Designing a nanobody against a Campylobacterales transcriptional regulator

The nanobody covers a surface of helices and loops where aromatic and aliphatic side chains lie beside acidic and basic ones. This surface belongs to the target, a predicted transcriptional regulator from Campylobacterales. All structures and outcomes here are computed, and none has been tested in the laboratory.

Target sequence: MYKIENEAFVCPMEVTLHILNDKWKMFIVYALLDGPRRFKDICEKFPKITQKTISQKLKELEAAHMVNRVVYPQVPPKVEYSLSETGKRIEPMVKAMFDFGVFYAETYGCVE

Starting nanobody: QVQLVETGGGLVQPGGSLRLSCTASGFTFWMYEMRWVRQAPGKGLEWLSGIGPTNKVKTYADSVKGRFTISRDNAKNTLYLQMNSLQPDDTAVYFCAATESPGPGGGPGAKRDEYWGQGTQVTVSS

This is the structural model for those sequences.
Amino acid sequence: MYKIENEAFVCPMEVTLHILNDKWKMFIVYALLDGPRRFKDICEKFPKITQKTISQKLKELEAAHMVNRVVYPQVPPKVEYSLSETGKRIEPMVKAMFDFGVFYAETYGCVE
Amino acid sequence: QVQLVETGGGLVQPGGSLRLSCTASGFTFWMYEMRWVRQAPGKGLEWLSGIGPTNKVKTYADSVKGRFTISRDNAKNTLYLQMNSLQPDDTAVYFCAATESPGPGGGPGAKRDEYWGQGTQVTVSS
């Protein structure tokens, strides 16, 4: 039994799925693997969803200890989002997902 | 600081071979498609070869197919171009370039980061 706050999980895979409980959280995490990004730069990667939705997902990821919001004291202030040290631990999983998708597409589909 | 640094250029006789390397830093290399492009004196850019995020998918321009081989080593953050049977008209500055692979949720209109190297000179002359 794995307990996180008021939630209990039988399998630790369920903990991961809870933290990344919708596709936009996974997609934002993917975008941050490449390094810190400003909010507008994240939004430019996802033209199909609203900035309000992206902002909400970043807040949820921050609360889950996956993302840091960093403010640099300058004029105007520079605000960047980055993966936390905890968040960075997800890269091997994301890469494995990516590699399997490539393998599957090359084997049963078409890659152009 | 993003960098793509080409090395391995130089002077070679016709029929000779060269191996170019492009070493990447400052970005997550496995997330990027890579390509080689050249610019001959007084001419525009000519795309030569592309490679997906692994060594599985490779494409070549007709002008170099069979003579050039693209490859990558993601553990070393390095892209390669093996050039065989070089001729005088292969004389050019050779650039490597990186374009972010299409990310999840991106689709048409999504921004894809792109980076270019500074180039390395290849001269094929008797």

Residues are numbered sequentially along each chain, not by an antibody scheme. Every replacement is in one of the nanobody's binding loops, CDR1 to CDR3. Each trial is made from and compared with the working design, the best so far.

1. What do Tyr32Val, Pro104Gly and Asp113Arg do together, when Tyr32 hydrogen-bonds to target Asp34, Pro104 rests on target Phe27 and Tyr30, and Asp113 forms salt bridges with target Arg37 and Lys45? Predicted affinity falls sharply, and the nanobody cannot be placed reliably. Lost contacts, a looser CDR3 and an arginine facing positive charges could all contribute.

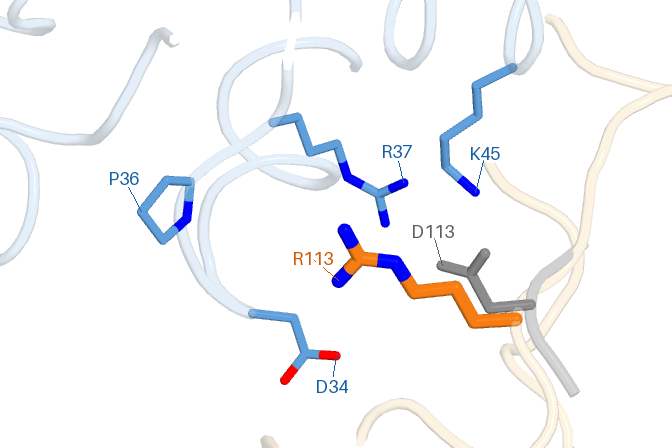
Asp113Arg is shown with the old side chain gray, the new one orange, and target Asp34, Arg37 and Lys45 blue. Each close-up shows one of several predicted models, with close polar atoms joined by dashes; the text follows the consensus of the predictions, so the two can differ.

2. Binder Pro53 in CDR2 lies against target Phe98, so what follows from Pro53Phe? Predicted affinity holds about level, and the replacement is not kept. The ring also reaches target Val102, and binder Thr54 gains a hydrogen bond to target Glu106, but these additions bring no evident benefit.

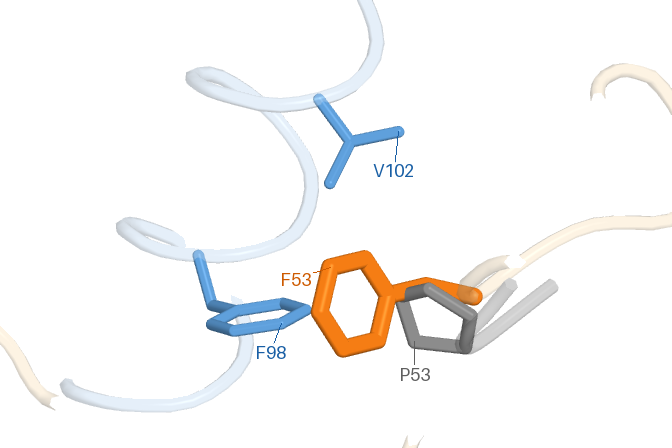
Pro53Phe is shown with target Phe98 and Val102.

3. How do Tyr32Met, Glu100Tyr and Ala110Val fare, given that Tyr32 bonds to target Asp34, Glu100 pairs with target Lys45, and Ala110 touches target Lys45 and Pro47? They bring a large fall in predicted affinity and leave no trustworthy model of the complex. Removing the hydrogen bond and salt bridge is a plausible cause, as is crowding by valine.

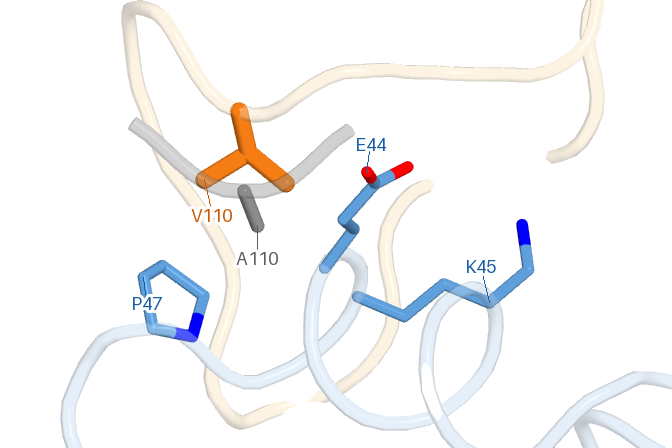
Ala110Val is shown with target Glu44, Lys45 and Pro47.

4. What happens with Tyr32Arg, Gly105His and Gly106Ala, which replace the tyrosine at target Asp34 and CDR3 glycines that only graze the target? Predicted affinity falls. Arg32 forms a salt bridge with target Asp34 but sits near target Arg37, while His105 lies against target Trp24 and Phe27. Charge repulsion, or hydrogen bonds lost at binder Thr28 and Lys111, may outweigh the gains.

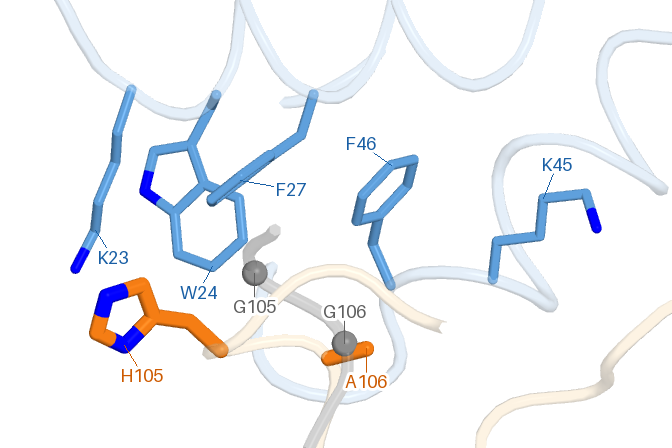
Gly105His and Gly106Ala are shown with target Trp24, Phe27, Lys45 and Phe46.

5. Binder Asp113 pairs with target Arg37 and Lys45 but lies near the like-charged target Asp34, so what does Asp113Thr do? Predicted affinity hardly moves, and the start remains the working design. Threonine makes little contact, but binder Glu100 picks up target Arg37, which may compensate, along with the relief of repulsion.

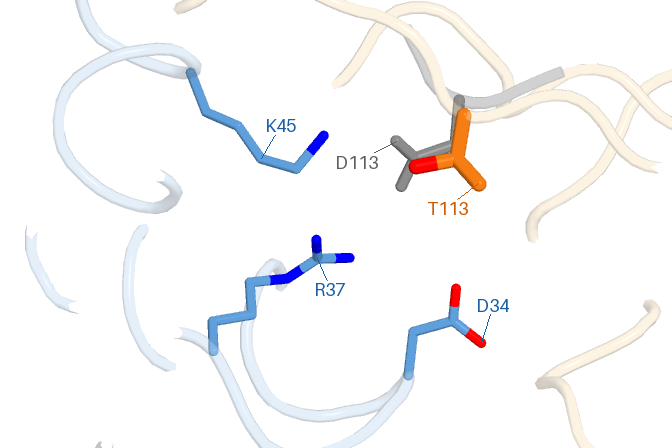
Asp113Thr is shown with target Asp34, Arg37 and Lys45.

6. What comes of Met31Arg, Glu33Ile and Ala110Gly, when Met31 rests on target Tyr30 and Leu33, Glu33 has no lasting contact, and Ala110 meets target Lys45 and Pro47? Predicted affinity rises, and all three enter the working design. Arg31 keeps methionine's packing, reaches target Phe98, hydrogen-bonds to the backbone of target Tyr30 and pairs with target Asp34. Its long stem and charged tip seem to suit this mixed patch despite nearby target Arg37, though this trial cannot apportion credit.

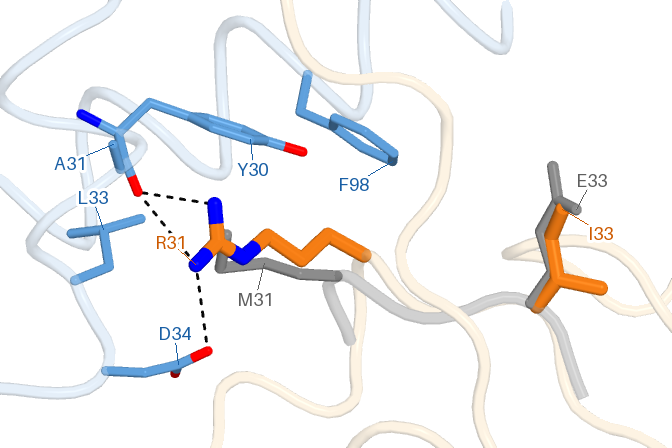
Met31Arg and Glu33Ile are shown with target Tyr30, Leu33, Asp34 and Phe98.

7. Binder Phe27 skims target Asp34, Trp30 lies on target Leu33, Val94, Lys95 and Phe98, and Arg31 pairs with target Asp34; what follows from Phe27Ser, Trp30Asp and Arg31Leu? Predicted affinity falls steeply. Ser27 bonds to target Glu91 and Lys95, Asp30 pairs with that lysine but nears target Asp99, and Leu31 offers only packing. The new polar contacts probably cannot replace tryptophan's broad face and arginine's bonds.

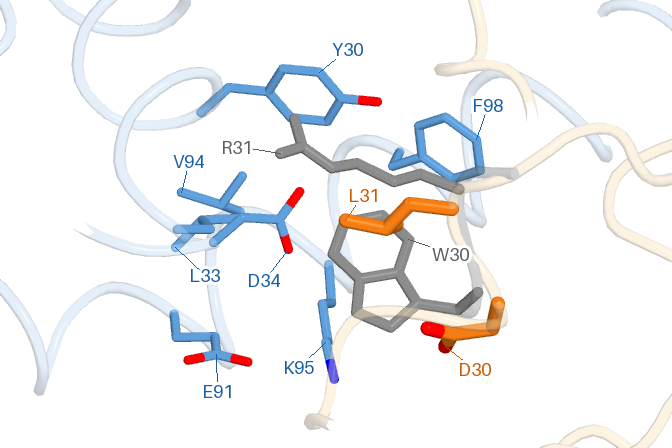
Arg31Leu and Trp30Asp are shown with target Tyr30, Leu33, Asp34, Lys95 and Phe98.

8. Binder Thr54 hydrogen-bonds to target Glu106, so how does Thr54Asn fare? Predicted affinity is essentially unchanged, and threonine stays. Asparagine only brushes target Val102 and Glu106, suggesting that this hydrogen bond contributes little.

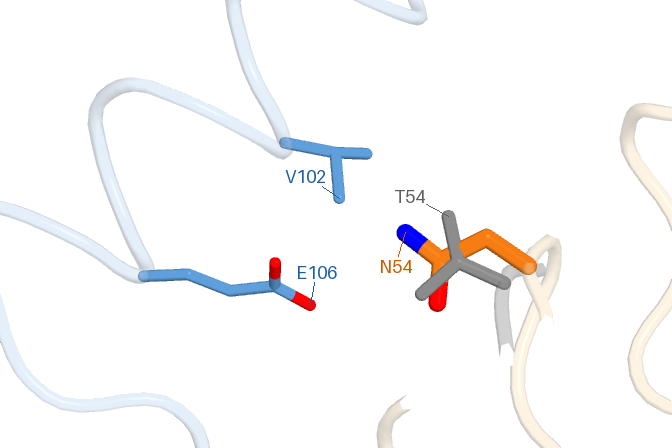
Thr54Asn is shown with target Val102 and Glu106.

9. What do Thr28His, Gly106Trp and Asp113Gln do, when Thr28 bonds to target Asp34, Gly106 grazes target Lys45 and Pro47, and Asp113 pairs with target Arg37 and Lys45? They leave predicted affinity about the same and are not kept. His28 preserves the bonding, Trp106 covers target Ala31, Lys45 and Phe46, and binder Glu100 takes over target Arg37 as Gln113 disengages. Reduced packing at binder Trp30 and Arg31 may offset the gains.

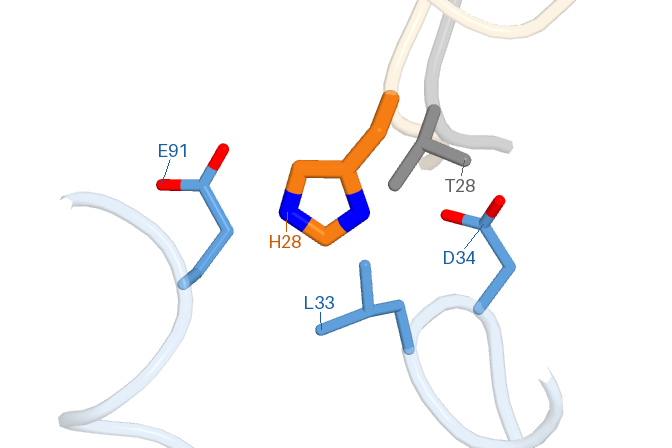
Thr28His is shown with target Leu33, Asp34 and Glu91.

10. What about Trp30Asp, Gly106His and Gly109Met, replacing the ring on target Leu33, Val94, Lys95 and Phe98 and glycines that skim target Pro47? The fall in predicted affinity is large, and no dependable binding position emerges. As in trial 7, a small charged residue facing a largely hydrophobic patch is the main suspect.

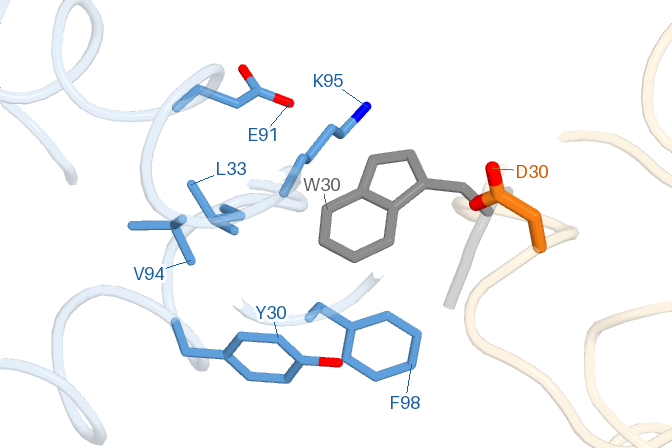
Trp30Asp is shown with target Leu33, Val94, Lys95 and Phe98.

11. How do Arg31Met, Ile33Pro and Pro53Phe fare, when Arg31 bonds to target Tyr30 and Asp34, Ile33 has no steady partner, and Pro53 touches target Phe98? Predicted affinity falls. Met31 lies on target Tyr30 and Leu33, Phe53 stays on target Phe98, and binder Lys111 releases target Glu44. Losing arginine's polar bonds probably matters, and proline may also distort CDR1.

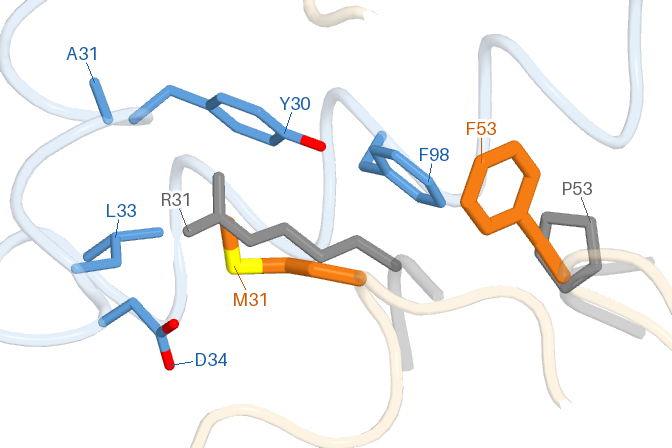
Arg31Met and Pro53Phe are shown with target Tyr30, Leu33, Asp34 and Phe98.

12. What does Arg31Met do alone, given arginine's contacts with target Tyr30, Leu33, Asp34 and Phe98? Predicted affinity falls sharply. Methionine still touches target Tyr30 and Leu33, but the salt bridge, backbone hydrogen bond and contact with target Phe98 disappear. This isolates the value of Arg31 in the working design and suggests that hydrophobic packing alone is insufficient here.

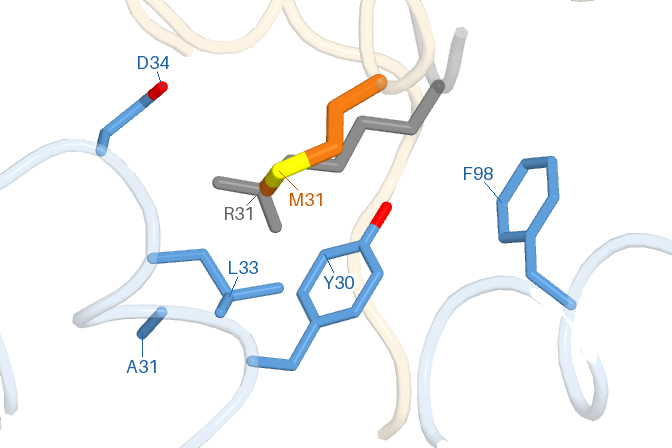
Arg31Met is shown with target Tyr30, Leu33, Asp34 and Phe98.

13. What if Arg31Met comes with Thr54Ser and Val57Ile, when Arg31 pairs with target Asp34, Thr54 bonds to target Glu106, and Val57 touches target Val111? Predicted affinity falls. Met31 again lacks polar bonds, Ser54 only grazes target Glu106, and Ile57 spans target Glu106 and Val111. The fall is milder than in trial 12, so the CDR2 replacements may partly compensate.

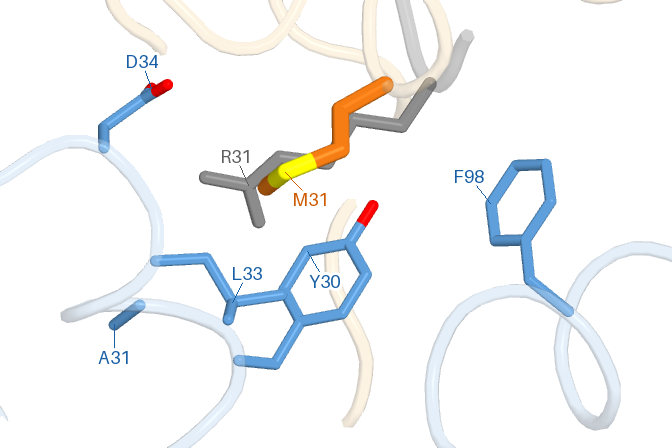
Arg31Met is shown beside target Tyr30, Ala31, Leu33 and Asp34.

14. Binder Thr28 bonds to target Asp34, Trp30 covers the patch around target Val94, and Gly107 brushes target Lys48; what results from Thr28Val, Trp30Glu and Gly107Tyr? Predicted affinity falls a long way, with the nanobody's position left uncertain. Valine lacks threonine's hydroxyl and glutamate puts charge where a ring lay, either of which could be responsible, as could the bulky tyrosine.

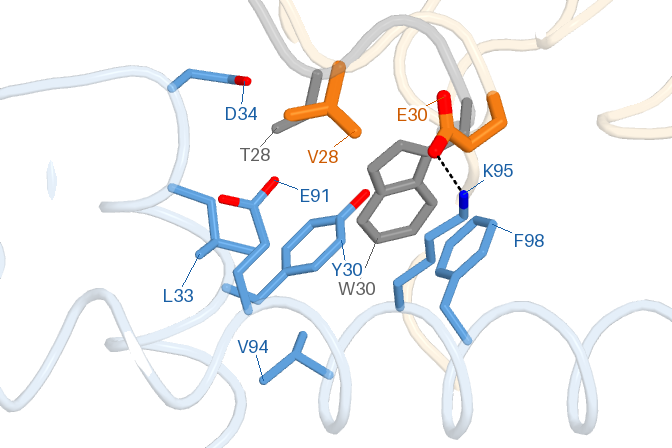
Trp30Glu and Thr28Val are shown with target Leu33, Asp34, Val94 and Phe98.

15. What do Trp30Tyr, Lys56Arg and Glu100Tyr do, when Trp30 covers that same patch, Lys56 leans on target Glu106, and Glu100 pairs with target Lys45? A steep fall in predicted affinity follows, without a reliable structure to explain it. A smaller aromatic ring may be inadequate, but the loss of Glu100's charge could matter as much.

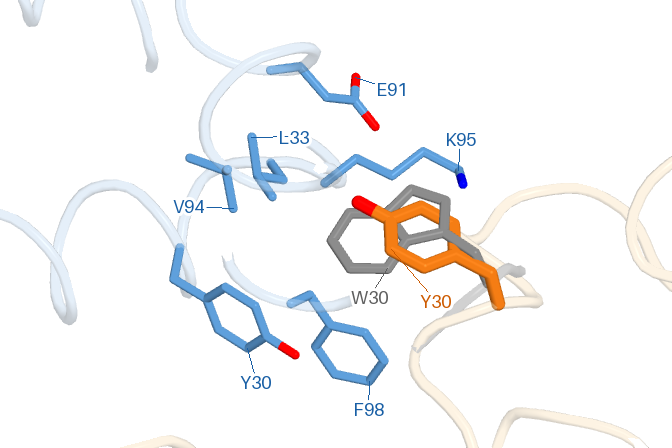
Trp30Tyr is shown with target Leu33, Val94, Lys95 and Phe98.

16. How does Thr54Ser fare alone, where threonine hydrogen-bonds to target Glu106? Predicted affinity rises, and serine joins the working design. The bond persists, while binder Pro53 reaches target Val102 and binder Ser101 meets target Phe98. Removing the methyl group may let the loops settle closer.

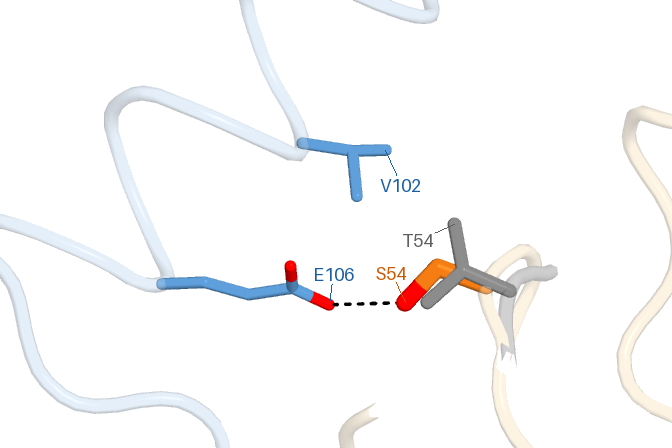
Thr54Ser is shown with target Val102 and Glu106.

17. What follows from Tyr32Lys, Gly52Lys and Pro53Phe, when Tyr32 now only skims target Asp34, Gly52 has no steady contact, and Pro53 touches target Phe98 and Val102? Predicted affinity rises, and the working design takes all three. Lys32 pairs with target Asp34, Lys52 bonds to the backbone of target Glu112, and Phe53 keeps proline's partners. In CDR3, Glu100 gains target Arg37 and Gly107 bonds to the backbone of target Lys45, while Lys111 leaves target Glu44. Since Pro53Phe makes little difference in trial 2, the lysines are the likelier contributors, though neither is isolated.

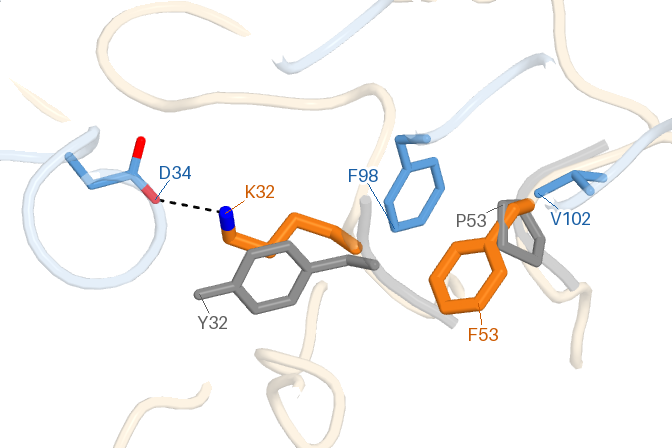
Pro53Phe and Tyr32Lys are shown with target Asp34, Phe98 and Val102.

18. Binder Phe53 rests on target Phe98 and Val102, so what does Phe53Tyr do? Predicted affinity stays much the same, and phenylalanine is retained. Tyrosine touches the same residues, and its hydroxyl apparently finds no useful partner.

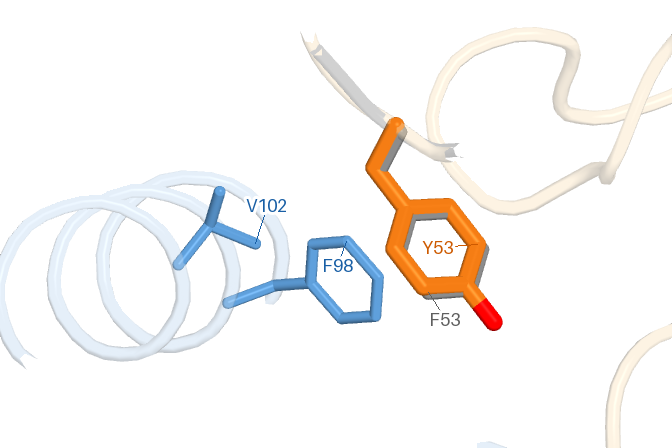
Phe53Tyr is shown with target Phe98 and Val102.

The best design overall comes from trial 17 and carries Met31Arg, Tyr32Lys, Glu33Ile, Gly52Lys, Pro53Phe, Thr54Ser and Ala110Gly. Its predicted affinity is far above that of the start, and its interface is modelled with confidence.

Final nanobody: QVQLVETGGGLVQPGGSLRLSCTASGFTFWRKIMRWVRQAPGKGLEWLSGIKFSNKVKTYADSVKGRFTISRDNAKNTLYLQMNSLQPDDTAVYFCAATESPGPGGGPGGKRDEYWGQGTQVTVSS

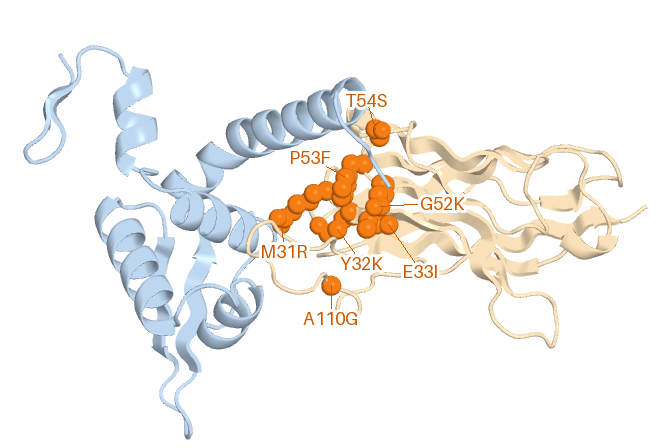
The whole final complex is shown with the target pale blue, the binder pale orange, and side chains that differ from the start as orange spheres.

The predictions favor a binder whose CDR1 combines broad packing with bonds to target Asp34. Binder Arg31 has the clearest support, lying across target Tyr30, Leu33 and Phe98 while its tip pairs with the aspartate. Binder Trp30 covers the adjoining hydrophobic patch, and every trial replacing it sharply lowers predicted affinity, although none changes it alone. Binder position 28 accepts a hydrogen-bonding threonine or histidine. Lysine fits at 32, but arginine makes the same salt bridge in an unfavorable combination, so positive charge there is no guarantee.

In CDR2, the predictions favor a small serine at 54, accommodate Lys52 reaching the target's end, and tolerate proline or an aromatic ring at 53. In CDR3, the best design keeps Pro104 on target Phe27 and Tyr30 and an acidic Glu100 facing target Arg37 and Lys45, while position 113 can be neutral. The models argue most directly against methionine at binder position 31. On the weaker evidence of combined replacements, they also discourage acidic residues at 30, aliphatic ones at 32, tyrosine at 100 and arginine at 113.